Target, a bacterial peptidase C51 domain-containing protein (possibly just one domain of it): MEWCACFVSWCYNQAGKSEPRFAGCEWQGVPWFQSRGQWGARGYENIAPGDAIFFDWDLDGVADHVGLVLGRDGSRVYTVEGNSGDACKIKSYDLNYQCIKGYGLMNW

Starting nanobody: QVQLQESGGGLVQPGGSLRLSCAASGSSSSYIYQGWYRQPPGKQREWVATILSSGRTAYADSVKGRFAISRDNAKNTVYLQMNDLKPEDTAVYYCNAFRGSRLSWGQGTQVTVSS

Folding the sequences together gives this model.
Amino acid sequence: MEWCACFVSWCYNQAGKSEPRFAGCEWQGVPWFQSRGQWGARGYENIAPGDAIFFDWDLDGVADHVGLVLGRDGSRVYTVEGNSGDACKIKSYDLNYQCIKGYGLMNW
Amino acid sequence: QVQLQESGGGLVQPGGSLRLSCAASGSSSSYIYQGWYRQPPGKQREWVATILSSGRTAYADSVKGRFAISRDNAKNTVYLQMNDLKPEDTAVYYCNAFRGSRLSWGQGTQVTVSS
């Protein structure tokens, strides 16, 4: 089980979504969005609050981390991310940051 | 189910201040985050500020040091204090809450900064 994936799934449940539910980034989360045509590649410009953002830290093609999109300010994407034992953190990345694998686009 | 209503917008001169309010009503009691966004004329909606349930806040670079987000849990209301306003802050401001019936949005309040 991946804590970041459980955090994001829990957040969706708290927002009244019954899906997606996933405990792993690459083996559950990414395929859930891709199989429904709800995937945006790195640099996708129409990301929205509540979308999922997936990361591949070591660039091996396997997603390692997921957070929630807060929104954009110019070329920066802002996120809220959970980690084990800690409060949520707000982070930011360049929209074209190489370790962004892509986005799970939520249908709200 | 959460319903959100913004208020406090208006016309203000450059350098002025406004405080926006986002009152929540309904049965929901907790949020992952609440935030403010704005849509300038002819542009897409952009993120302005967020407050987490923990009280942690973050701001877009364009508003850091001028805007402050806060929450009054007793009144179920989120505020955006906007100081040192500039013409580029002119926009419809929206609040949201990531909770309730999904991602809930208010209807928006107009802020116009013009001499």
């Amino acid at each position: 089980m991946e804590w970041c994936a459980c955090f994001v799934s829990w957040c969706y449940n708290q927002a009244g979504k019954s899906e997606p539910r996933f405990a792993g980034c690459e083996w559950q989360g990414v395929p859930w969005f891709q199989s429904r045509g709800q995937w945006g590649a790195r640099g996708y410009e129409n990301i929205a609050p509540g979308d999922a953002i997936f990361f591949d830290w070591d660039l091996d093609g396997v997603a390692d981390h997921v957070g929630l999109v807060l929104g954009r300010d110019g070329s920066r994407v802002y996120t809220v991310e959970g980690n084990s034992g800690d409060a949520c953190k707000i982070k930011s990345y360049d929209l074209n940051y190489q370790c962004i694998k892509g986005y799970g686009l939520m249908n709200w | 189910q959460v319903q959100l209503q913004e208020s406090g917008g208006g016309l203000v001169q450059p350098g002025g201040s406004l405080r926006l309010s986002c009152a929540a009503s309904g049965s929901s009691s907790s949020y992952i985050y609440q935030g403010w966004y704005r849509q300038p004329p002819g542009k897409q909606r952009e993120w302005v500020a967020t407050i987490l349930s923990s009280g942690r806040t973050a701001y877009a670079d364009s508003v850091k040091g001028r805007f402050a987000i806060s929450r009054d849990n007793a009144k179920n209301t989120v505020y955006l204090q906007m100081n040192d306003l500039k013409p580029e802050d002119t926009a419809v401001y929206y609040c949201n809450a990531f909770r309730g019936s999904r991602l809930s949005w208010g209807q928006g309040t107009q802020v116009t900064v013009s001499s």

The site combined a helical stretch of the target (Phe7, Cys11, Tyr12, Gln14) with strand residues (Gly50, Leu68 to Asp73, Tyr78, Val80, Lys89, Ile90) and nearby loops (including Ala15, Lys17, Pro49 and Cys88). Numbering ran sequentially along each chain, not by an antibody scheme. None of these binders was made or tested, so every structure and binding effect is a prediction. The starting nanobody, which could not be placed reliably on the target, served as the first running best.

Round 1 made p.Leu52Lys in the binder's CDR2, where the leucine had no dependable contacts. Predicted binding was weaker. The variant's placement was also uncertain, so no contact could explain the difference.

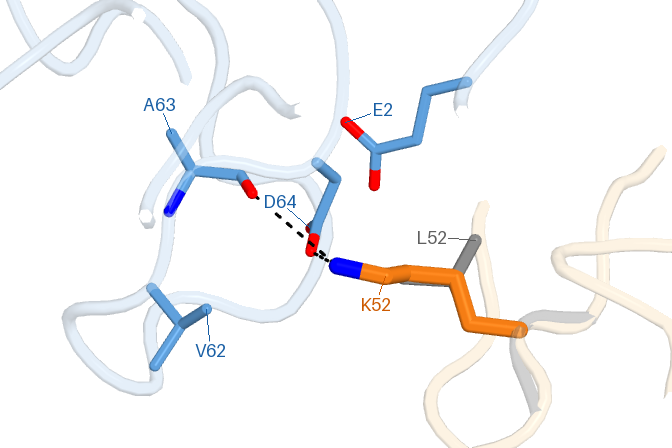
The p.Leu52Lys change near target Glu2 and Val62 to Asp64, with the old binder laid onto the new pose; old side chain gray, new orange, target blue. Each close-up shows one of several predicted models, with close polar atoms joined by dashes; some don't hold up in repeat predictions, and the text doesn't count them.

Round 2 returned to the start and combined p.Leu52Tyr with p.Arg99Lys in CDR3, neither old residue having a known partner. Computed binding went down. No settled pose emerged, and the effects of the changes could not be separated.

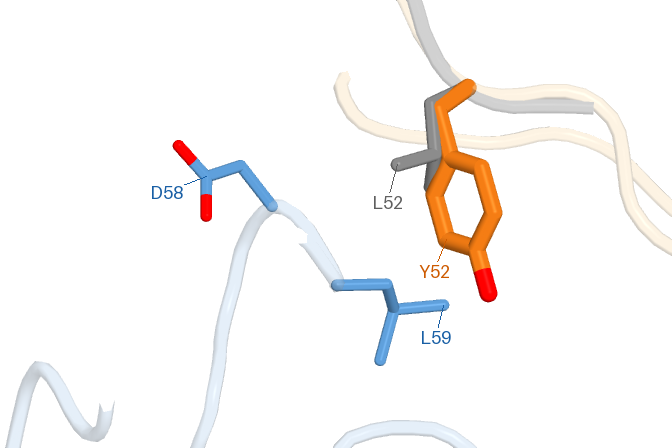
The p.Leu52Tyr change near target Asp58 and Leu59, with the old binder laid onto the new pose.

Round 3 altered two CDR3 residues that also lacked defined contacts, through p.Ser101Gly and p.Leu103Val. The modelled interface improved, and this became the running best. The nanobody now had a credible pose, with Val103 against target Trp108 and Gly101 grazing the same ring. Smaller side chains may have let the loop approach the surface, though neither change was tried alone.

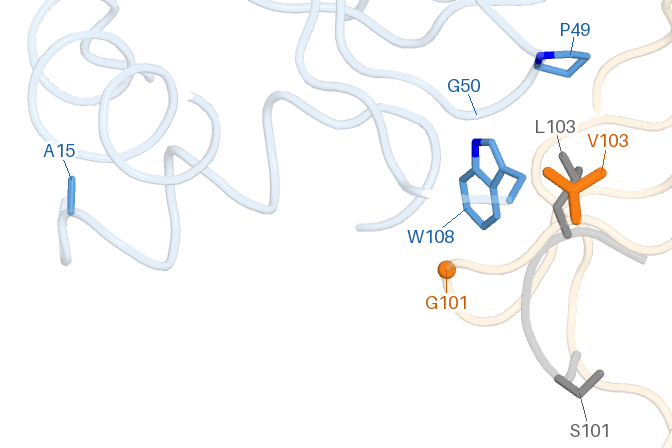
The p.Leu103Val and p.Ser101Gly changes with target Ala15, Pro49, Gly50 and Trp108.

Round 4 paired p.Ser30Arg, at a CDR1 position with no consistent target contact, with p.Gly101Ser, reversing the glycine beside target Trp108. Predicted binding weakened. The pose became uncertain again, which fitted a preference for glycine at 101, although the arginine could also have been responsible.

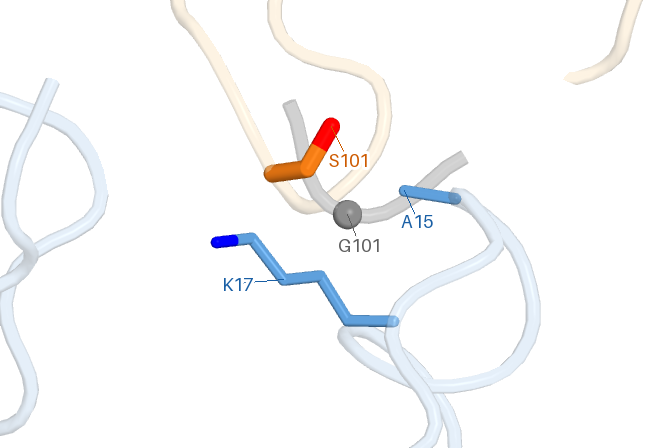
The p.Gly101Ser change with target Ala15 and Lys17.

Round 5 tried p.Gly101Ser again, now with p.Ile32Asp in CDR1, where the isoleucine then lay against target Cys4. Computed binding fell sharply. No reliable pose remained. Burying a carboxylate in place of a hydrocarbon is usually costly, and that may have added to any penalty from the serine.

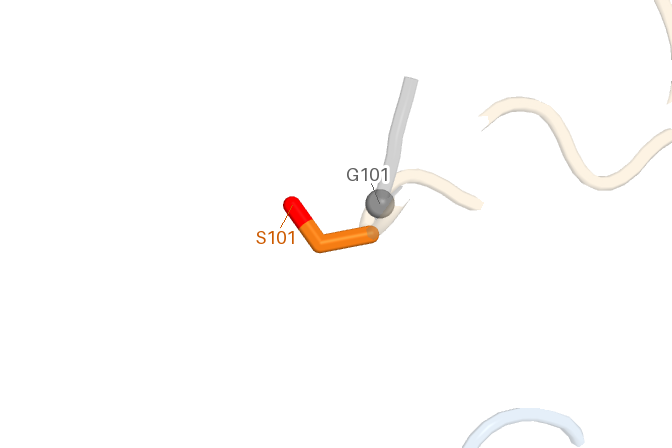
The p.Gly101Ser change, with the variant laid onto the earlier pose and no target residue near enough to draw.

Round 6 made p.Leu52Tyr alone, replacing a leucine that now nestled among target Val80, Cys88 and Ile90. The modelled interface deteriorated severely. The variant could not be placed with confidence; a long, rigid ring probably fitted this hydrophobic patch less well than a compact aliphatic group.

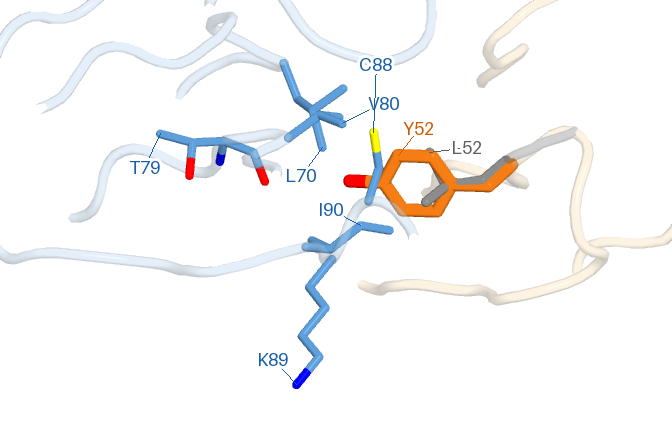
The p.Leu52Tyr change laid onto the earlier pose, with target Leu70, Val80, Cys88 and Ile90 among its neighbours.

Round 7 brought p.Tyr33Phe in CDR1 and p.Arg56Glu in CDR2. The tyrosine had hydrogen-bonded to the backbone of target Gly50 and rested on Leu70 and Val80, while the arginine only skimmed target Ala87 to Ile90. Predicted binding was stronger, and both changes were carried forward. Phe33 lay on target Pro49 and Leu70, and Glu56 packed against Ile90 and hydrogen-bonded to its backbone. Binder Trp47 gained target Arg72 and Asp73, and binder Ala58 gained Tyr78, although binder Tyr37 and Thr50 lost some packing. Removing a positive charge near target Lys89 may have helped, but the credit belonged to the pair.

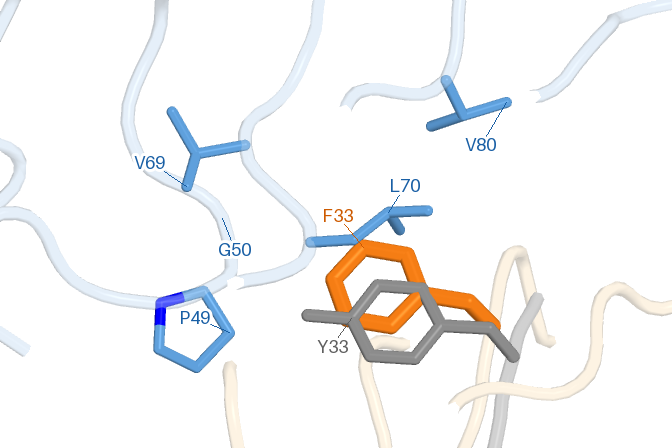
The p.Tyr33Phe change with target Pro49, Gly50, Val69, Leu70 and Val80.

Round 8 tested p.Glu56Trp, replacing the glutamate that gripped target Ile90. This was expected to reduce affinity greatly. The indole only brushed target Cys88 and Ile90, and the hydrogen bond was gone. Binder Trp47 rearranged, Ala58 left target Tyr78, and binder Glu46 came near the like charge of target Asp73. Bulk seemed a poor substitute for a polar group able to meet that backbone.

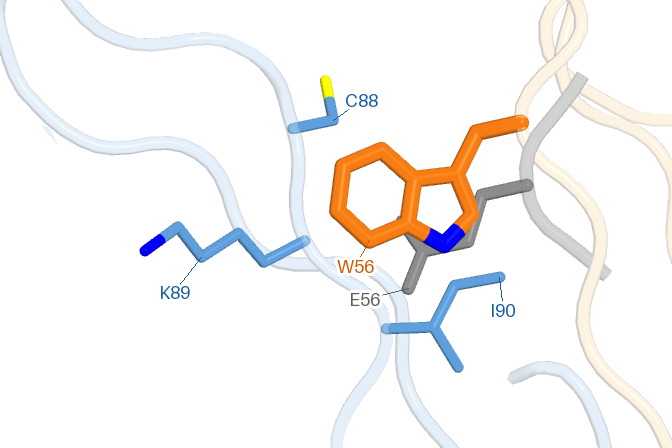
The p.Glu56Trp change with target Cys88, Lys89 and Ile90.

Round 9 combined p.Phe33Leu with p.Phe98Tyr in CDR3. Phe33 had covered target Pro49 and Leu70, and Phe98 had sat among Tyr12, Gly50, Leu68 and Trp108. The modelled interface deteriorated markedly. Leu33 scarcely reached target Leu70, while Tyr98 hydrogen-bonded to the backbone of Pro49 and Gly50 but left Tyr12 and Leu68. Binder Glu56 also lost its hydrogen bond. The new polar contacts apparently did not repay what was lost, whichever change caused it.

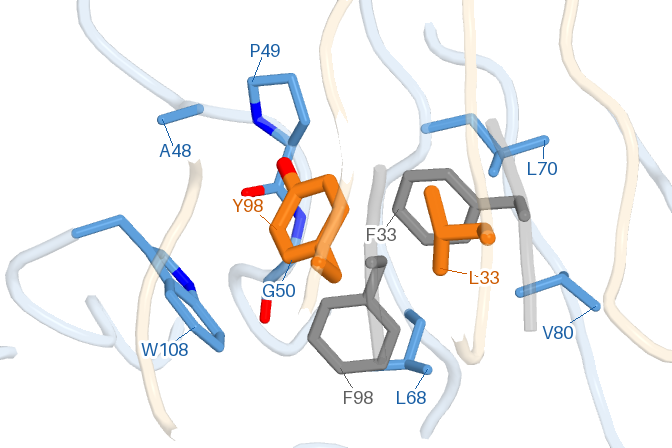
The p.Phe98Tyr and p.Phe33Leu changes with target residues including Pro49, Gly50, Leu68, Leu70 and Trp108.

Round 10 made p.Ile32Val, shortening a side chain that by then rested on target Cys11. Computed binding was essentially unchanged, and the isoleucine stayed. The valine lightly touched target Cys11, Leu68 and Val80, and binder Val103 slipped off Pro49. The missing carbon had presumably contributed little.

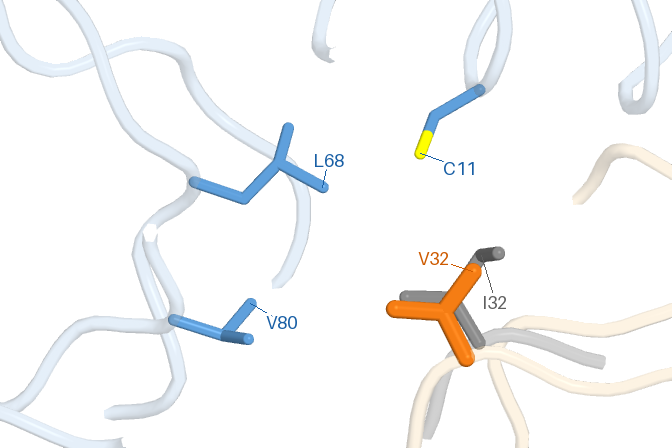
The p.Ile32Val change with target Cys11, Leu68 and Val80.

Round 11 introduced p.Phe33Gly, removing the ring on target Pro49 and Leu70, and p.Tyr59Trp, at a CDR2 position that just reached Tyr78. Predicted binding was weaker. Gly33 made no lasting contact, and Trp59 remained as peripheral as the tyrosine. Binder Phe98 took up target Pro49 and Leu70 but gave up Tyr12, as though filling the vacancy at the expense of its own seat.

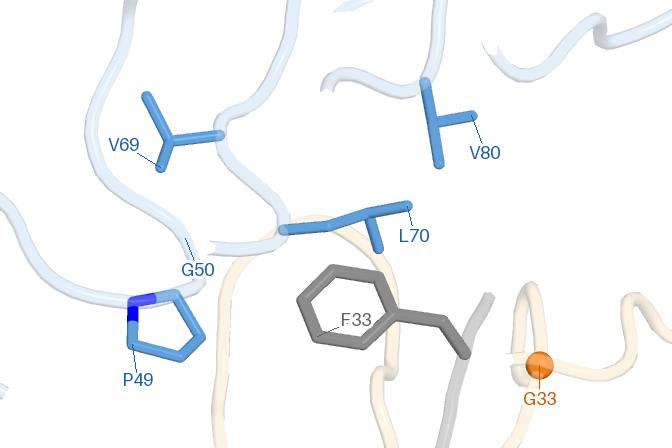
The p.Phe33Gly change with target Pro49, Gly50, Val69, Leu70 and Val80.

Round 12 made p.Gly100Ser in CDR3, where the glycine grazed target Cys11, Tyr12 and Ala15. The modelled interface neither improved nor deteriorated appreciably, so the running best stood. The serine found no regular partner, suggesting that a small side chain was tolerated here without being useful.

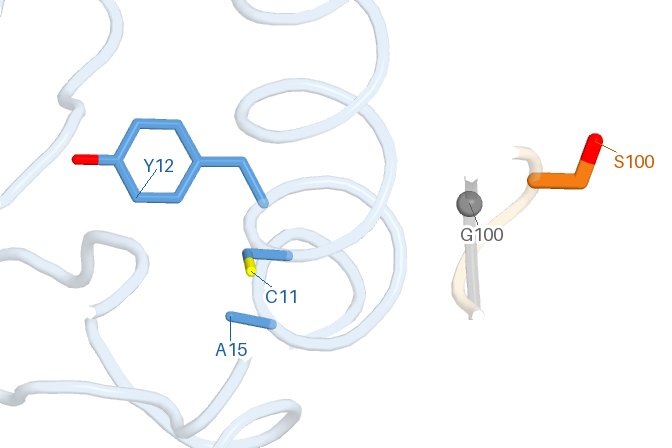
The p.Gly100Ser change with target Cys11, Tyr12 and Ala15.

Round 13 joined p.Glu56Val to p.Gly100Trp, replacing the glutamate bonded to target Ile90 and the glycine skirting the helix. Computed binding went down. Trp100 did pack on target Trp10 and Gln14, but Val56 kept only a faint contact with Ile90, and binder Ala58 lost Tyr78. As in round 8, a side chain unable to keep the backbone hydrogen bond at 56 was a plausible culprit, though the tryptophan could have contributed.

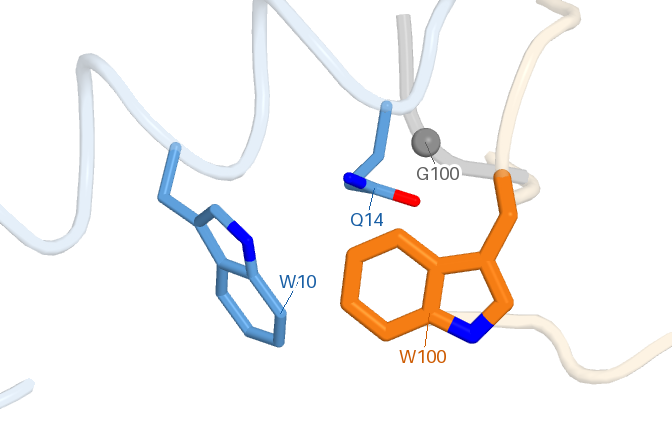
The p.Gly100Trp change with target Trp10 and Gln14, the old binder laid onto the new pose.

Round 14 tested p.Ile32Leu, again at the residue lying on target Cys11. The change was expected to enhance affinity and entered the running best. Leu32 packed against target Phe7, and binder Leu52 gained Lys89. Leucine branches one carbon farther from the backbone than isoleucine or valine, which probably put its bulk within reach of the aromatic ring.

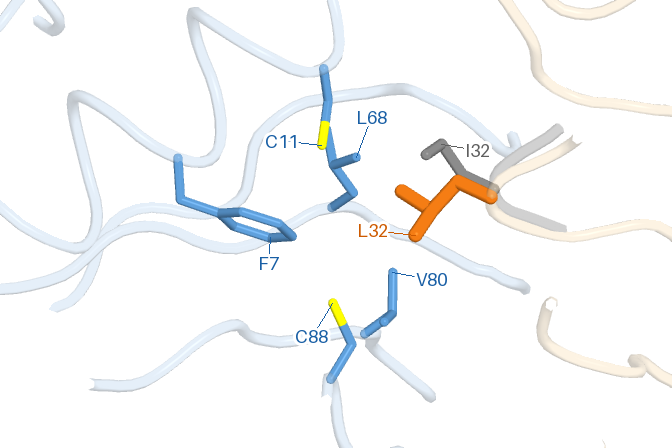
The p.Ile32Leu change with target Phe7, Cys11, Leu68, Val80 and Cys88.

Round 15 combined p.Leu52Tyr with p.Gly101Ala. Leu52 had packed on target Val80, Lys89 and Ile90, and Gly101 had formed a backbone-to-backbone hydrogen bond with Cys11. Predicted binding was much weaker. Ala101 kept that bond and added packing, while Tyr52 lay on target Cys88 and Ile90 and bonded to the Ile90 backbone. However, the pose shifted, pulling binder Phe33 off Pro49 and Trp47 off Gly71 and Arg72. Round 6 made the tyrosine the likelier cause, leaving the alanine's effect unresolved.

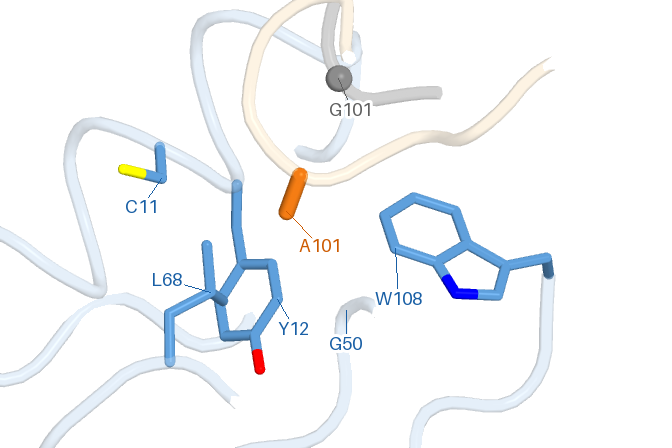
The p.Gly101Ala change with target Cys11, Tyr12, Gly50, Leu68 and Trp108, the old binder laid onto the new pose.

Round 16 made p.Leu52Arg at the same hydrophobic patch, with p.Tyr59His at the residue glancing off target Tyr78. Computed binding dropped steeply. Arg52 hydrogen-bonded to the backbone of target Cys88 and packed on Cys88 and Ile90, but no longer on Val80 or Lys89; His59 had no stable contact. A long cation probably suited neither the nonpolar surface nor the neighbouring lysine.

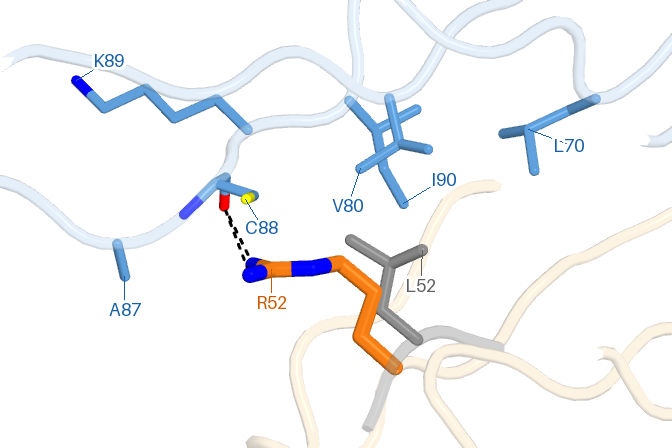
The p.Leu52Arg change with target Leu70, Val80 and Ala87 to Ile90.

Round 17 altered CDR3 through p.Phe98Thr and p.Gly100Asp. Phe98 had been seated on target Cys11, Tyr12, Gly50 and Leu68, with Gly100 loosely alongside the helix. The modelled interface deteriorated. Thr98 packed only on target Trp108, and Asp100 made a backbone hydrogen bond with Ala15. The pose moved, and binder Leu52 lost target Val80 and Lys89. Threonine was probably too small to replace the ring, although the aspartate's share was unknown.

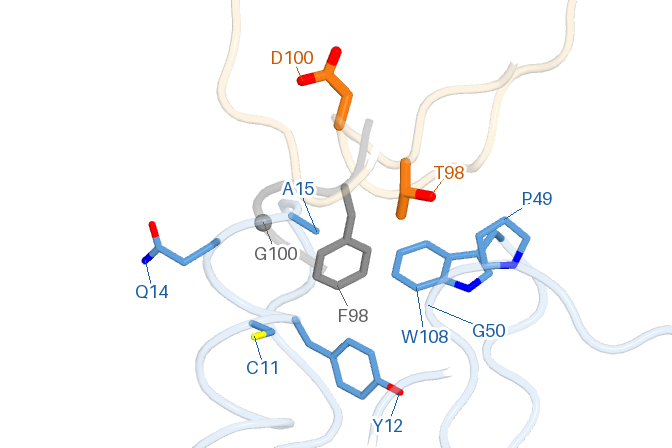
The p.Phe98Thr and p.Gly100Asp changes with target residues including Cys11, Tyr12, Ala15, Gly50 and Trp108.

Round 18 made p.Phe33Val alone, replacing the ring over target Pro49 and Leu70. Predicted binding was weaker. Val33 touched target Val80 instead, and binder Phe98 moved onto Pro49 and Leu70 while losing Cys11, much as it had moved in round 11. Binder Trp47 also lost Gly71 and Arg72. A smaller residue at 33 seemed unable to cover this surface and keep its neighbours in place.

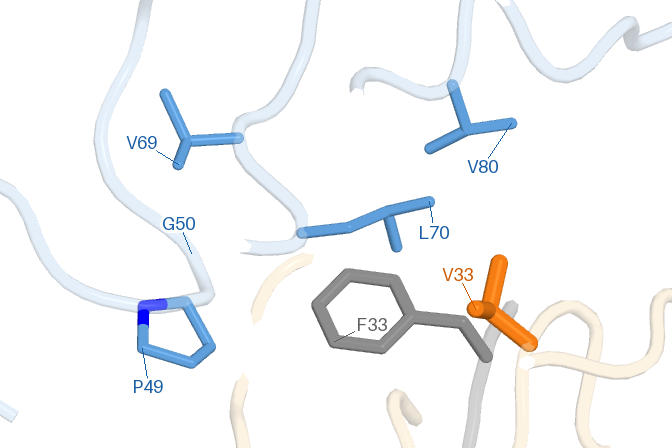
The p.Phe33Val change with target Pro49, Gly50, Val69, Leu70 and Val80.

The best design overall was the one from round 14, carrying p.Ile32Leu, p.Tyr33Phe, p.Arg56Glu, p.Ser101Gly and p.Leu103Val. It had a well-defined modelled interface and far stronger predicted binding than the start.

Final nanobody: QVQLQESGGGLVQPGGSLRLSCAASGSSSSYLFQGWYRQPPGKQREWVATILSSGETAYADSVKGRFAISRDNAKNTVYLQMNDLKPEDTAVYYCNAFRGGRVSWGQGTQVTVSS

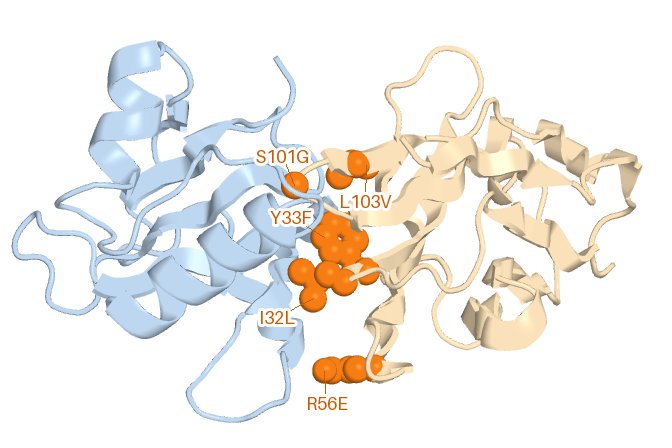
The final complex, with the target pale blue, the binder pale orange and the side chains that differ from the start as orange spheres.

For this target, the predictions favored a closely fitted hydrophobic centre: binder Leu32 against target Phe7, Phe33 over Pro49 and Leu70, Leu52 on Val80, Lys89 and Ile90, and Phe98 among Cys11, Tyr12, Gly50 and Leu68. Around it they favored a glutamate at 56 to meet the Ile90 backbone, and a compact CDR3, with Gly101 bonded to the Cys11 backbone and Val103 on Pro49. The unvaried framework also carried contacts, with Tyr37 and Trp105 on target Pro49 and Trp47 along Gly71 to Asp73 and Tyr78. Like charges remained close between binder Asp61 and target Asp73, and between binder Arg102 and target Lys17, but neither position was explored.

The predictions argued most directly against tyrosine at 52, tryptophan at 56 and a small side chain at 33. Less certainly, since the changes came in pairs or lacked a settled pose, they disfavored a positive charge at 52, aspartate at 32, serine at 101 and replacing Phe98. New local contacts generally did not pay when they came with the loss of packing elsewhere.